# Mutating a minibinder against a phage tail protein

The target is a phage tail protein: MAMTLPNGSTVFIATEMEAEKPFTGASNAAECVLTATAHGLQNGDYILVNSGWGDLNGCVFKVGDVQANTVKLIGIDTTNLTRFPAGSGGGTLSKIKTWQQLLQILEYSTSGGEQQYYDYAFMEDGISRQLPTTVSPTQISISLGDDPTLPGYQAAVKASRAGKQVPLRLNLKNGSVVVYNGYLSVNETPTTTMNEGMKIQASYAMNGRPNRYLG

The starting minibinder: GYWREKAELVRTYIETLRIALEKRLVQRNLYLIARAIFRAVGFPGEERLYREYERILERIKYASDDEARRLVRELVKILEEYLRYVEEKARHE

In silico complex, binder last:
Amino acid sequence: MAMTLPNGSTVFIATEMEAEKPFTGASNAAECVLTATAHGLQNGDYILVNSGWGDLNGCVFKVGDVQANTVKLIGIDTTNLTRFPAGSGGGTLSKIKTWQQLLQILEYSTSGGEQQYYDYAFMEDGISRQLPTTVSPTQISISLGDDPTLPGYQAAVKASRAGKQVPLRLNLKNGSVVVYNGYLSVNETPTTTMNEGMKIQASYAMNGRPNRYLG
Amino acid sequence: GYWREKAELVRTYIETLRIALEKRLVQRNLYLIARAIFRAVGFPGEERLYREYERILERIKYASDDEARRLVRELVKILEEYLRYVEEKARHE
């Protein structure tokens, strides 16, 4: 089932990342804390994590509660010792330095699972609550205007040609932010629909869990 | 200066590897950590240490957990030797 974005939402891809920095520990806690000496992060930074814990590996997180040698992964519960075996979470982190907006998005849709923000579902009962999502979209489809002078176009083509994972950030109109890691593929042959101008098609194959932050 | 900042970085990463050994981290964690340290240190001025570290890093990639821990102890020695070089350069800054 595909979903389309509401008007006013914006999409970014990462174009610069700091070099990997090691972290030696990841706590089993309601909000996971990474131990990383001299990490240099600030509250609100986004990081890509490679972890010995498979469920965190290759995923993007927002950080908070920054201390000199520790940093918290906002909203990430690691208390399940089967999923997060004690002592085995160490790895590396990389700060995302620069996000480049993709302008002239004509279409944006997700497919491959149930909706990630199906958190209203309480209306008929009058009970306001958030259902935990267990499904990530497996693919995002993006249609862009064919303007190769735009930095977002150039960044998308560069990421596609590199063949490496690139973080993607979705800012929803309501203030929510969703971050992903995955592979961007851009079809550089424009579609020649003259009534609506020329456009190019891109797809984004998600790798790992997305993370949503409420602003 | 440059060499003083490099010395601080190397000291930090020696301690990072020692903590990783103390926590008994396994091959996958050790490989990721050691690789990040390799790239960050870079070993300017000491190509022999660069190549020694790189060789050991490649062995960690395919090692058992116990072998990886032994190999990380060798990386600590390489970093300690490099620290002496960097500290000498920093004295002349």
């Amino acid at each position: 089932m595909a979903m389309t974005l509401p008007n006013g939402s914006t999409v970014f891809i990462a174009t610069e990342m700091e070099a990997e920095k090691p972290f030696t520990g990841a706590s089993n806690a309601a909000e996971c804390v990474l131990t990383a000496t001299a990490h240099g992060l600030q509250n609100g930074d986004y990081i890509l994590v490679n972890s010995g814990w498979g469920d965190l590996n290759g995923c993007v997180f927002k950080v908070g509660d920054v201390q000199a040698n520790t940093v918290k992964l906002i909203g990430i519960d690691t208390t399940n010792l089967t999923r997060f075996p004690a002592g085995s979470g160490g790895g590396t982190l990389s700060k995302i330095k620069t996000w480049q907006q993709l302008l002239q998005i004509l279409e944006y849709s997700t497919s491959g699972g149930e909706q990630q923000y199906y958190d209203y579902a309480f209306m008929e009962d009058g009970i306001s609550r958030q259902l935990p999502t267990t499904v990530s979209p497996t693919q995002i489809s993006i249609s862009l205007g064919d303007d190769p002078t735009l930095p977002g176009y150039q960044a998308a083509v560069k990421a596609s040609r590199a063949g490496k994972q690139v973080p993607l950030r979705l800012n929803l109109k309501n203030g929510s932010v969703v971050v992903y890691n995955g592979y961007l593929s851009v079809n550089e042959t424009p579609t020649t629909t003259m009534n609506e101008g020329m456009k190019i098609q891109a797809s984004y194959a998600m790798n790992g869990r997305p993370n949503r932050y409420l602003g | 200066g440059y060499w003083r900042e490099k010395a601080e970085l190397v000291r930090t990463y020696i301690e990072t590897l020692r903590i990783a050994l103390e926590k008994r981290l396994v091959q996958r964690n050790l490989y990721l950590i050691a690789r990040a340290i390799f790239r960050a240190v870079g070993f300017p001025g000491e190509e022999r240490l660069y190549r020694e570290y790189e060789r050991i890093l490649e062995r960690i990639k395919y090692a058992s957990d116990d072998e990886a821990r032994r190999l990380v102890r060798e990386l600590v020695k390489i970093l300690e030797e490099y620290l002496r070089y960097v500290e000498e350069k920093a004295r002349h800054e």

All structures and outcomes here are computed predictions, with nothing measured in a lab.

## R35K

Q: Arg35, on the binder's second helix, forms a salt bridge with target Glu20. What happens with lysine in its place?

A: Predicted binding is weaker, so the starting design remains the incumbent, the best so far. Lys35 makes no lasting target contact. The charge is the same, which suggests that the bridge needs arginine's longer reach or its broad guanidinium group.

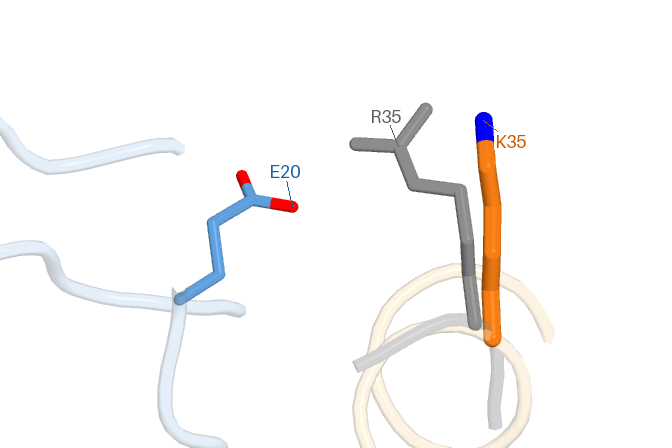
R35K beside target Glu20, with the old side chain gray, the new one orange and the target blue. These views use one predicted model apiece and draw its polar contacts as dashes; the text follows the consensus of the predictions, so the two can differ.

## K23L

Q: Lys23, in the binder's loop, only grazes target Thr24 and Gly25. How does leucine fare?

A: Predicted binding is stronger, and the mutant becomes the incumbent. Leu23 rests against Thr24. The gain may come from that contact or simply from removing a charge that had no partner at the interface.

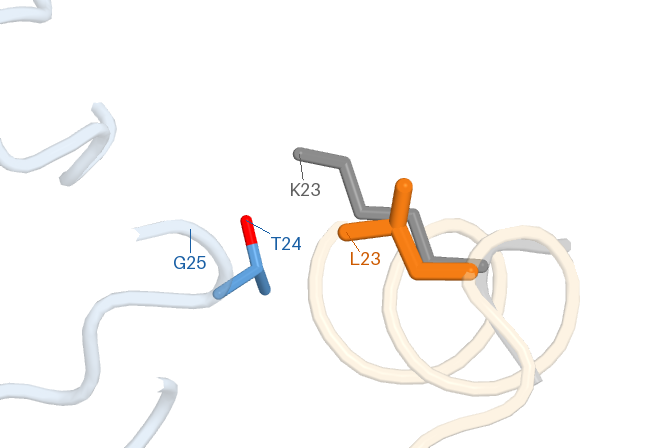
K23L with target Thr24 and Gly25.

## L32Y

Q: Binder Leu32, on the second helix, lies against target Asn50 and Gly91. What does tyrosine do here?

A: It is predicted to destabilize the complex greatly and is discarded. The mutant has no reliably modelled placement, so its contacts cannot be read. The rigid ring may be too bulky for the site.

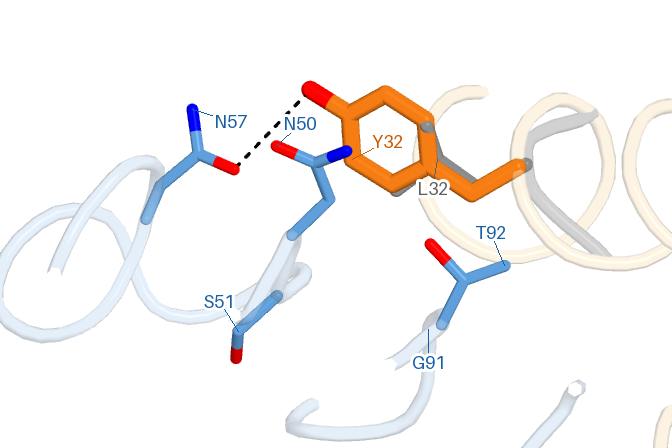
L32Y with target Asn50, Ser51, Asn57, Gly91 and Thr92.

## N29S

Q: Asn29, on the binder's second helix, hydrogen-bonds to the backbone of target Ser88 and Gly90 and presses on Gly90. What if it becomes serine?

A: Predicted affinity is much higher, and N29S is kept. Ser29 makes the same contacts. Elsewhere, binder Val26 now meets target Ser88 and binder Leu32 meets target Ser51, while binder Arg28 loses its hydrogen bond to target Asn57. A shorter side chain probably lets the binder settle closer to this glycine-rich target loop while still bonding to its backbone.

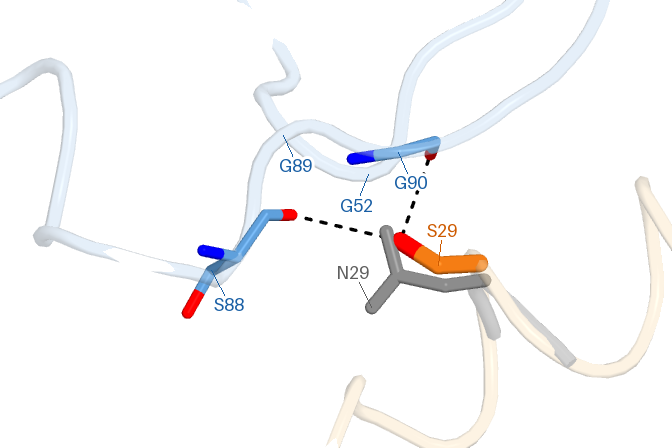
N29S with target Gly52, Ser88, Gly89 and Gly90.

## I19Q/S29N

Q: Ile19, on the binder's first helix, touches target Thr24, and binder Ser29 bonds to the backbone of target Ser88 and Gly90. How do glutamine at 19 and asparagine at 29 compare?

A: Predicted binding is much weaker, and the incumbent stands. Gln19 adds a hydrogen bond to Thr24 and Asn29 keeps the backbone bonds, but the packing gained with serine disappears. Undoing N29S could account for the loss by itself, so glutamine's own effect is unknown.

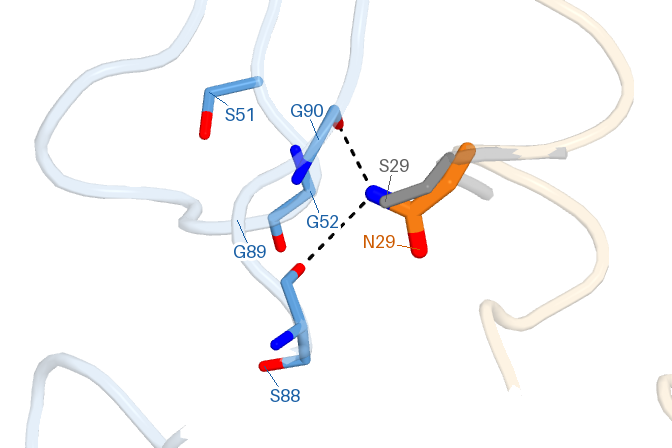
S29N with target Ser51, Gly52, Ser88, Gly89 and Gly90.

## I33H

Q: Binder Ile33, on the second helix, sits against target Pro22, Thr24 and Gly91. What follows from a change to histidine?

A: Predicted binding is sharply reduced, so isoleucine stays. His33 keeps those neighbours and hydrogen-bonds to the backbone of target Phe23, and binder Ala36 gains contact with Pro22. These contacts do not explain the loss. Burying a polar ring may cost more than the new bond repays.

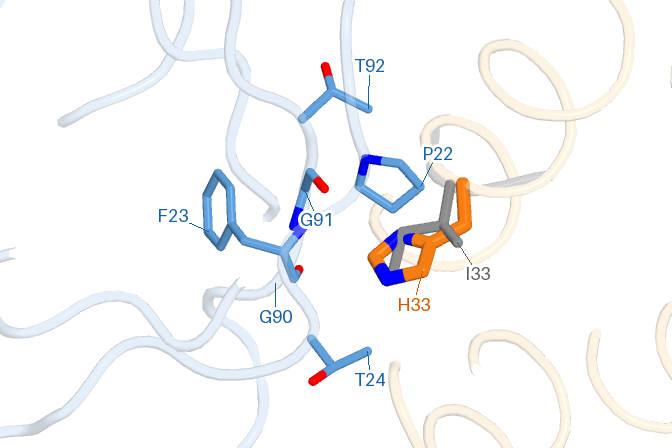
I33H with target Pro22, Phe23, Thr24 and Gly91.

## L25N/R28Y

Q: Binder Leu25, in the loop, brushes target Thr24 and Gly87. On the second helix, binder Arg28 bonds to the backbone of target Ser51 and leans on Gly52 and Asn57. What do asparagine at 25 and tyrosine at 28 bring?

A: The pair is predicted to stabilize the complex, and both mutations join the incumbent. Asn25 hydrogen-bonds to the backbone of target Thr24 and Gly90, and the main chains of binder Arg24 and Asn25 both bond to that of Gly87. Tyr28 lies against Ser51 and Asn57 and hydrogen-bonds to the latter.

Binder Thr16 gains contact with Thr24 as binder Ile33 loses it, and binder Val26 eases off target Ser88. Satisfying exposed target backbone plausibly helps, though neither mutation can be credited alone.

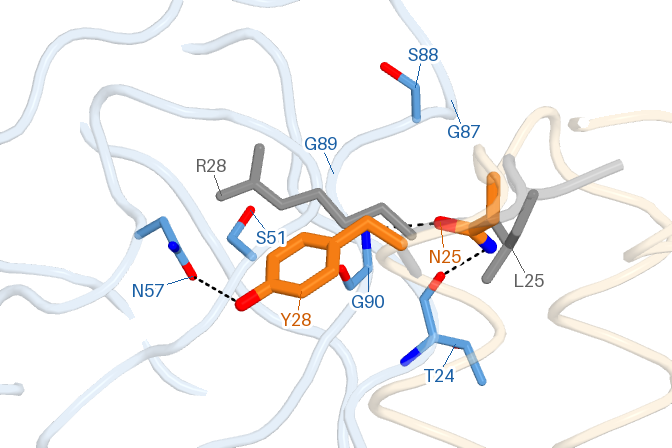
L25N/R28Y with target Thr24, Ser51, Asn57, Gly87 and Gly90.

## L23N/Y28H

Q: Binder Leu23 contacts target Thr24, and binder Tyr28 engages target Ser51 and Asn57. What if they become asparagine and histidine?

A: Predicted binding is essentially unchanged, and neither mutation is kept. Asn23 bonds to the Thr24 backbone, while His28 only skims Ser51, Gly52 and Asn57. Either the old contacts matter little or the two mutations offset each other.

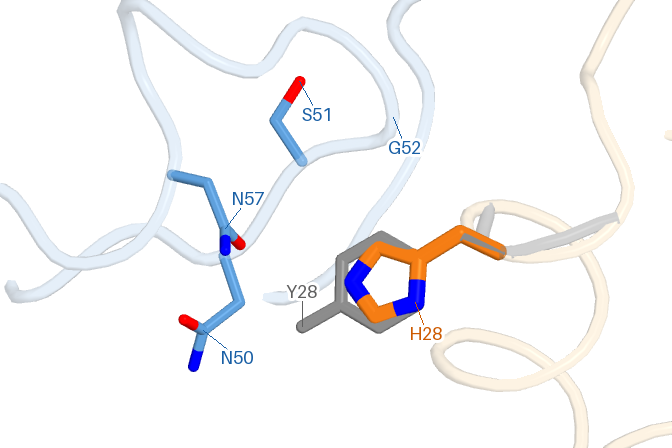
Y28H with target Asn50, Ser51, Gly52 and Asn57.

## V26S

Q: Val26, in the binder's loop, makes only glancing contact with target Gly52 and Ser88. How does serine compare?

A: Predicted affinity is about the same, so valine remains. Ser26 just brushes Gly52, and its hydroxyl apparently finds no partner on the target.

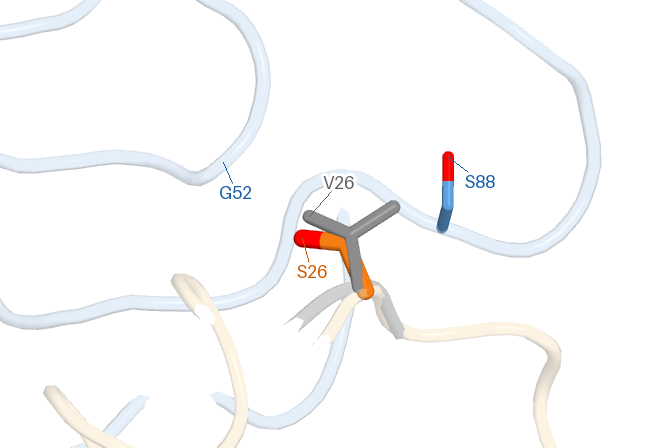
V26S with target Gly52 and Ser88.

## V26L

Q: What if binder Val26, at the edge of target Gly52 and Ser88, grows to leucine?

A: Predicted binding hardly moves, and the incumbent is retained. Leu26 has no consistent target contact. Taken with the serine result, this suggests that the side chain here contributes little.

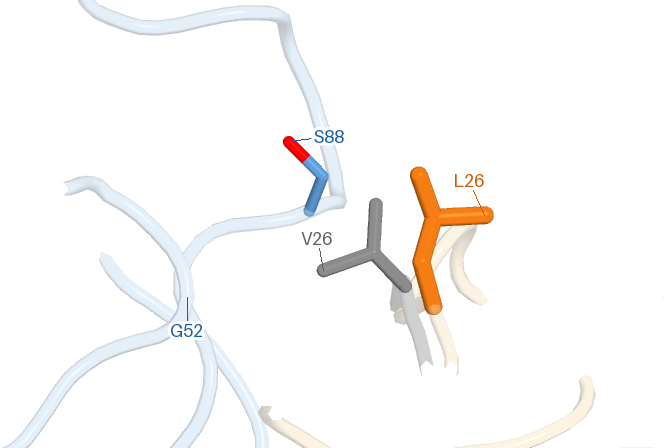
V26L with target Gly52 and Ser88.

## I19T

Q: Binder Ile19 rests on target Thr24. What is the effect of threonine, also branched but smaller and polar?

A: Predicted binding stays about level, and Ile19 is kept. Thr19 still touches Thr24, so a short branched side chain seems sufficient.

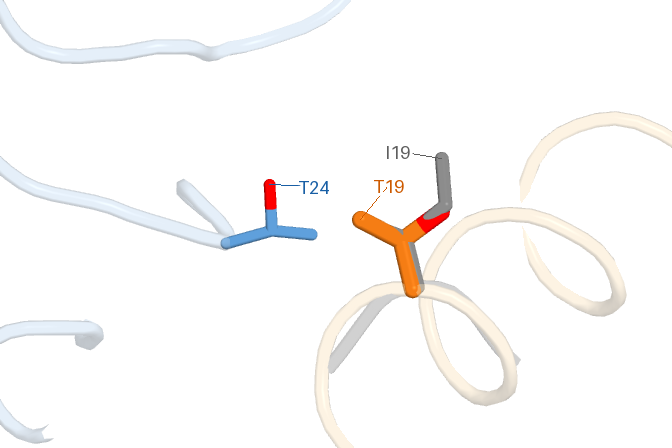
I19T with target Thr24.

## S29H

Q: In the incumbent, Ser29 hydrogen-bonds to the backbone of target Gly52, Ser88 and Gly90. How does histidine fare?

A: Predicted affinity is far lower, and the mutation is dropped. His29 bonds to Gly52 and Ser88 but only touches Gly90. Binder Tyr28 trades target Asn57 for Gly52, and binder Ile33 loses Gly90. As with asparagine, a side chain larger than serine probably pushes its neighbours out of place.

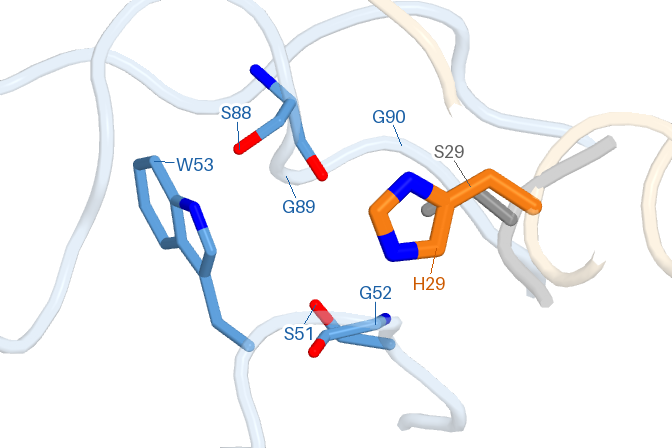
S29H with target Gly52, Trp53, Ser88 and Gly90.

## L23A

Q: Binder Leu23 lies against target Thr24. What happens when it is trimmed to alanine?

A: Predicted binding is practically unchanged, and leucine stays. Ala23 scarcely reaches target Thr24 and Gly87. Leucine's packing thus looks dispensable in this incumbent, and K23L may have helped mainly by removing lysine.

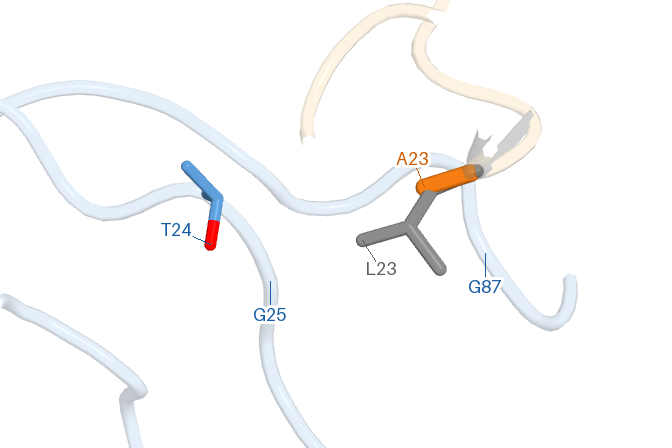
L23A with target Thr24, Gly25 and Gly87.

## L32M

Q: Binder Leu32 now contacts target Asn50, Ser51 and Gly91. What does methionine do?

A: Predicted affinity is similar, so the incumbent holds. Met32 keeps only Asn50, and binder Ile33 loses contact with target Gly90. A flexible nonpolar chain can presumably adapt where tyrosine's ring cannot.

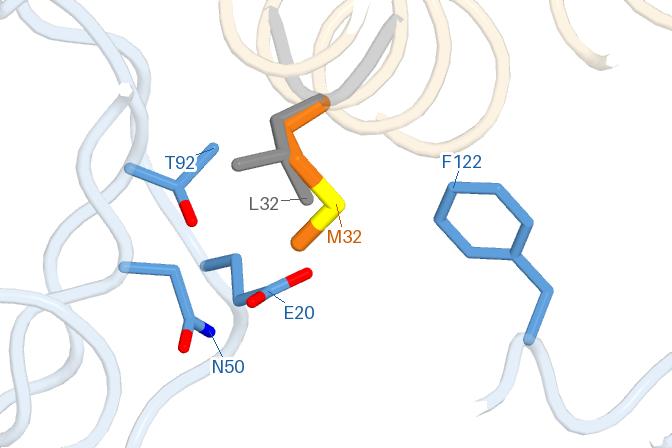
L32M, with the old binder laid onto the new pose, beside target Glu20, Asn50, Thr92 and Phe122.

## A20H

Q: Ala20, on the binder's first helix, lightly touches target Thr24. What comes of histidine here?

A: It is predicted to destabilize the complex severely and is rejected. His20 presses on Thr24 and bonds to its backbone, but binder Ile19 and Leu23 lose Thr24, and binder Arg24 loses its main-chain bond to target Gly87. The ring probably acts as a wedge.

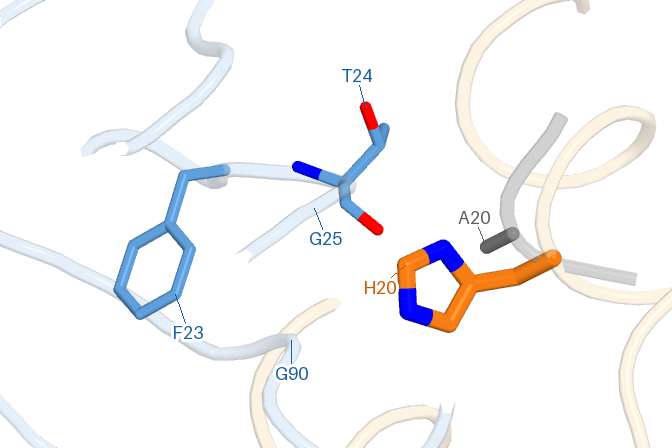
A20H with target Phe23, Thr24, Gly25 and Gly90.

## The design with K23L/L25N/R28Y/N29S

The best design overall, with much stronger predicted binding than the start and a confidently modelled interface, is: GYWREKAELVRTYIETLRIALELRNVQYSLYLIARAIFRAVGFPGEERLYREYERILERIKYASDDEARRLVRELVKILEEYLRYVEEKARHE

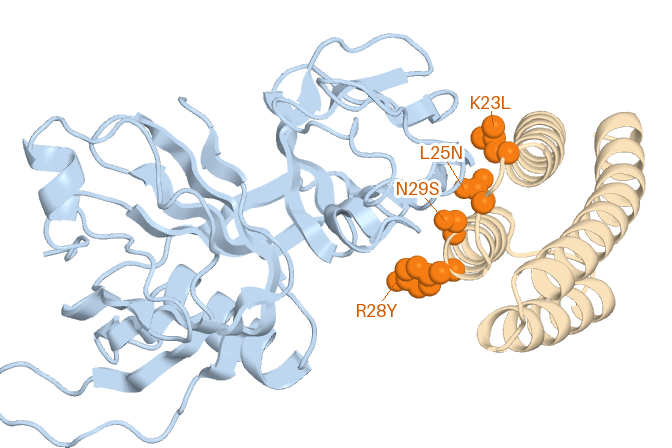
The final complex, with the target pale blue, the binder pale orange and side chains that differ from the start as orange spheres.

## What this target wants

The predictions favor a binder that fits closely against the target's glycine-rich loops and hydrogen-bonds to their backbone. The clearest gain is a small serine at binder position 29. Asn25 and Tyr28 are favored as a pair, reaching target Thr24, Gly87 and Gly90, and Ser51 and Asn57, respectively.

Along the binder's second helix, the predictions favor leucine or methionine at 32 against target Asn50, isoleucine over histidine at 33 against target Pro22 and Gly91, and arginine over lysine at 35 for target Glu20. Binder Thr12, Tyr13, Thr16, Arg24, Ala36 and Arg39 also make contact, but their preferences are untested.

Binder position 19 tolerates threonine, 26 accepts serine or leucine, and 23 does well with uncharged leucine or alanine. The predictions disfavor lysine at 23, asparagine at 29, and the bulky rings tried at 20, 29, 32 and 33. At 20 and 33, even a new hydrogen bond comes with much weaker predicted binding.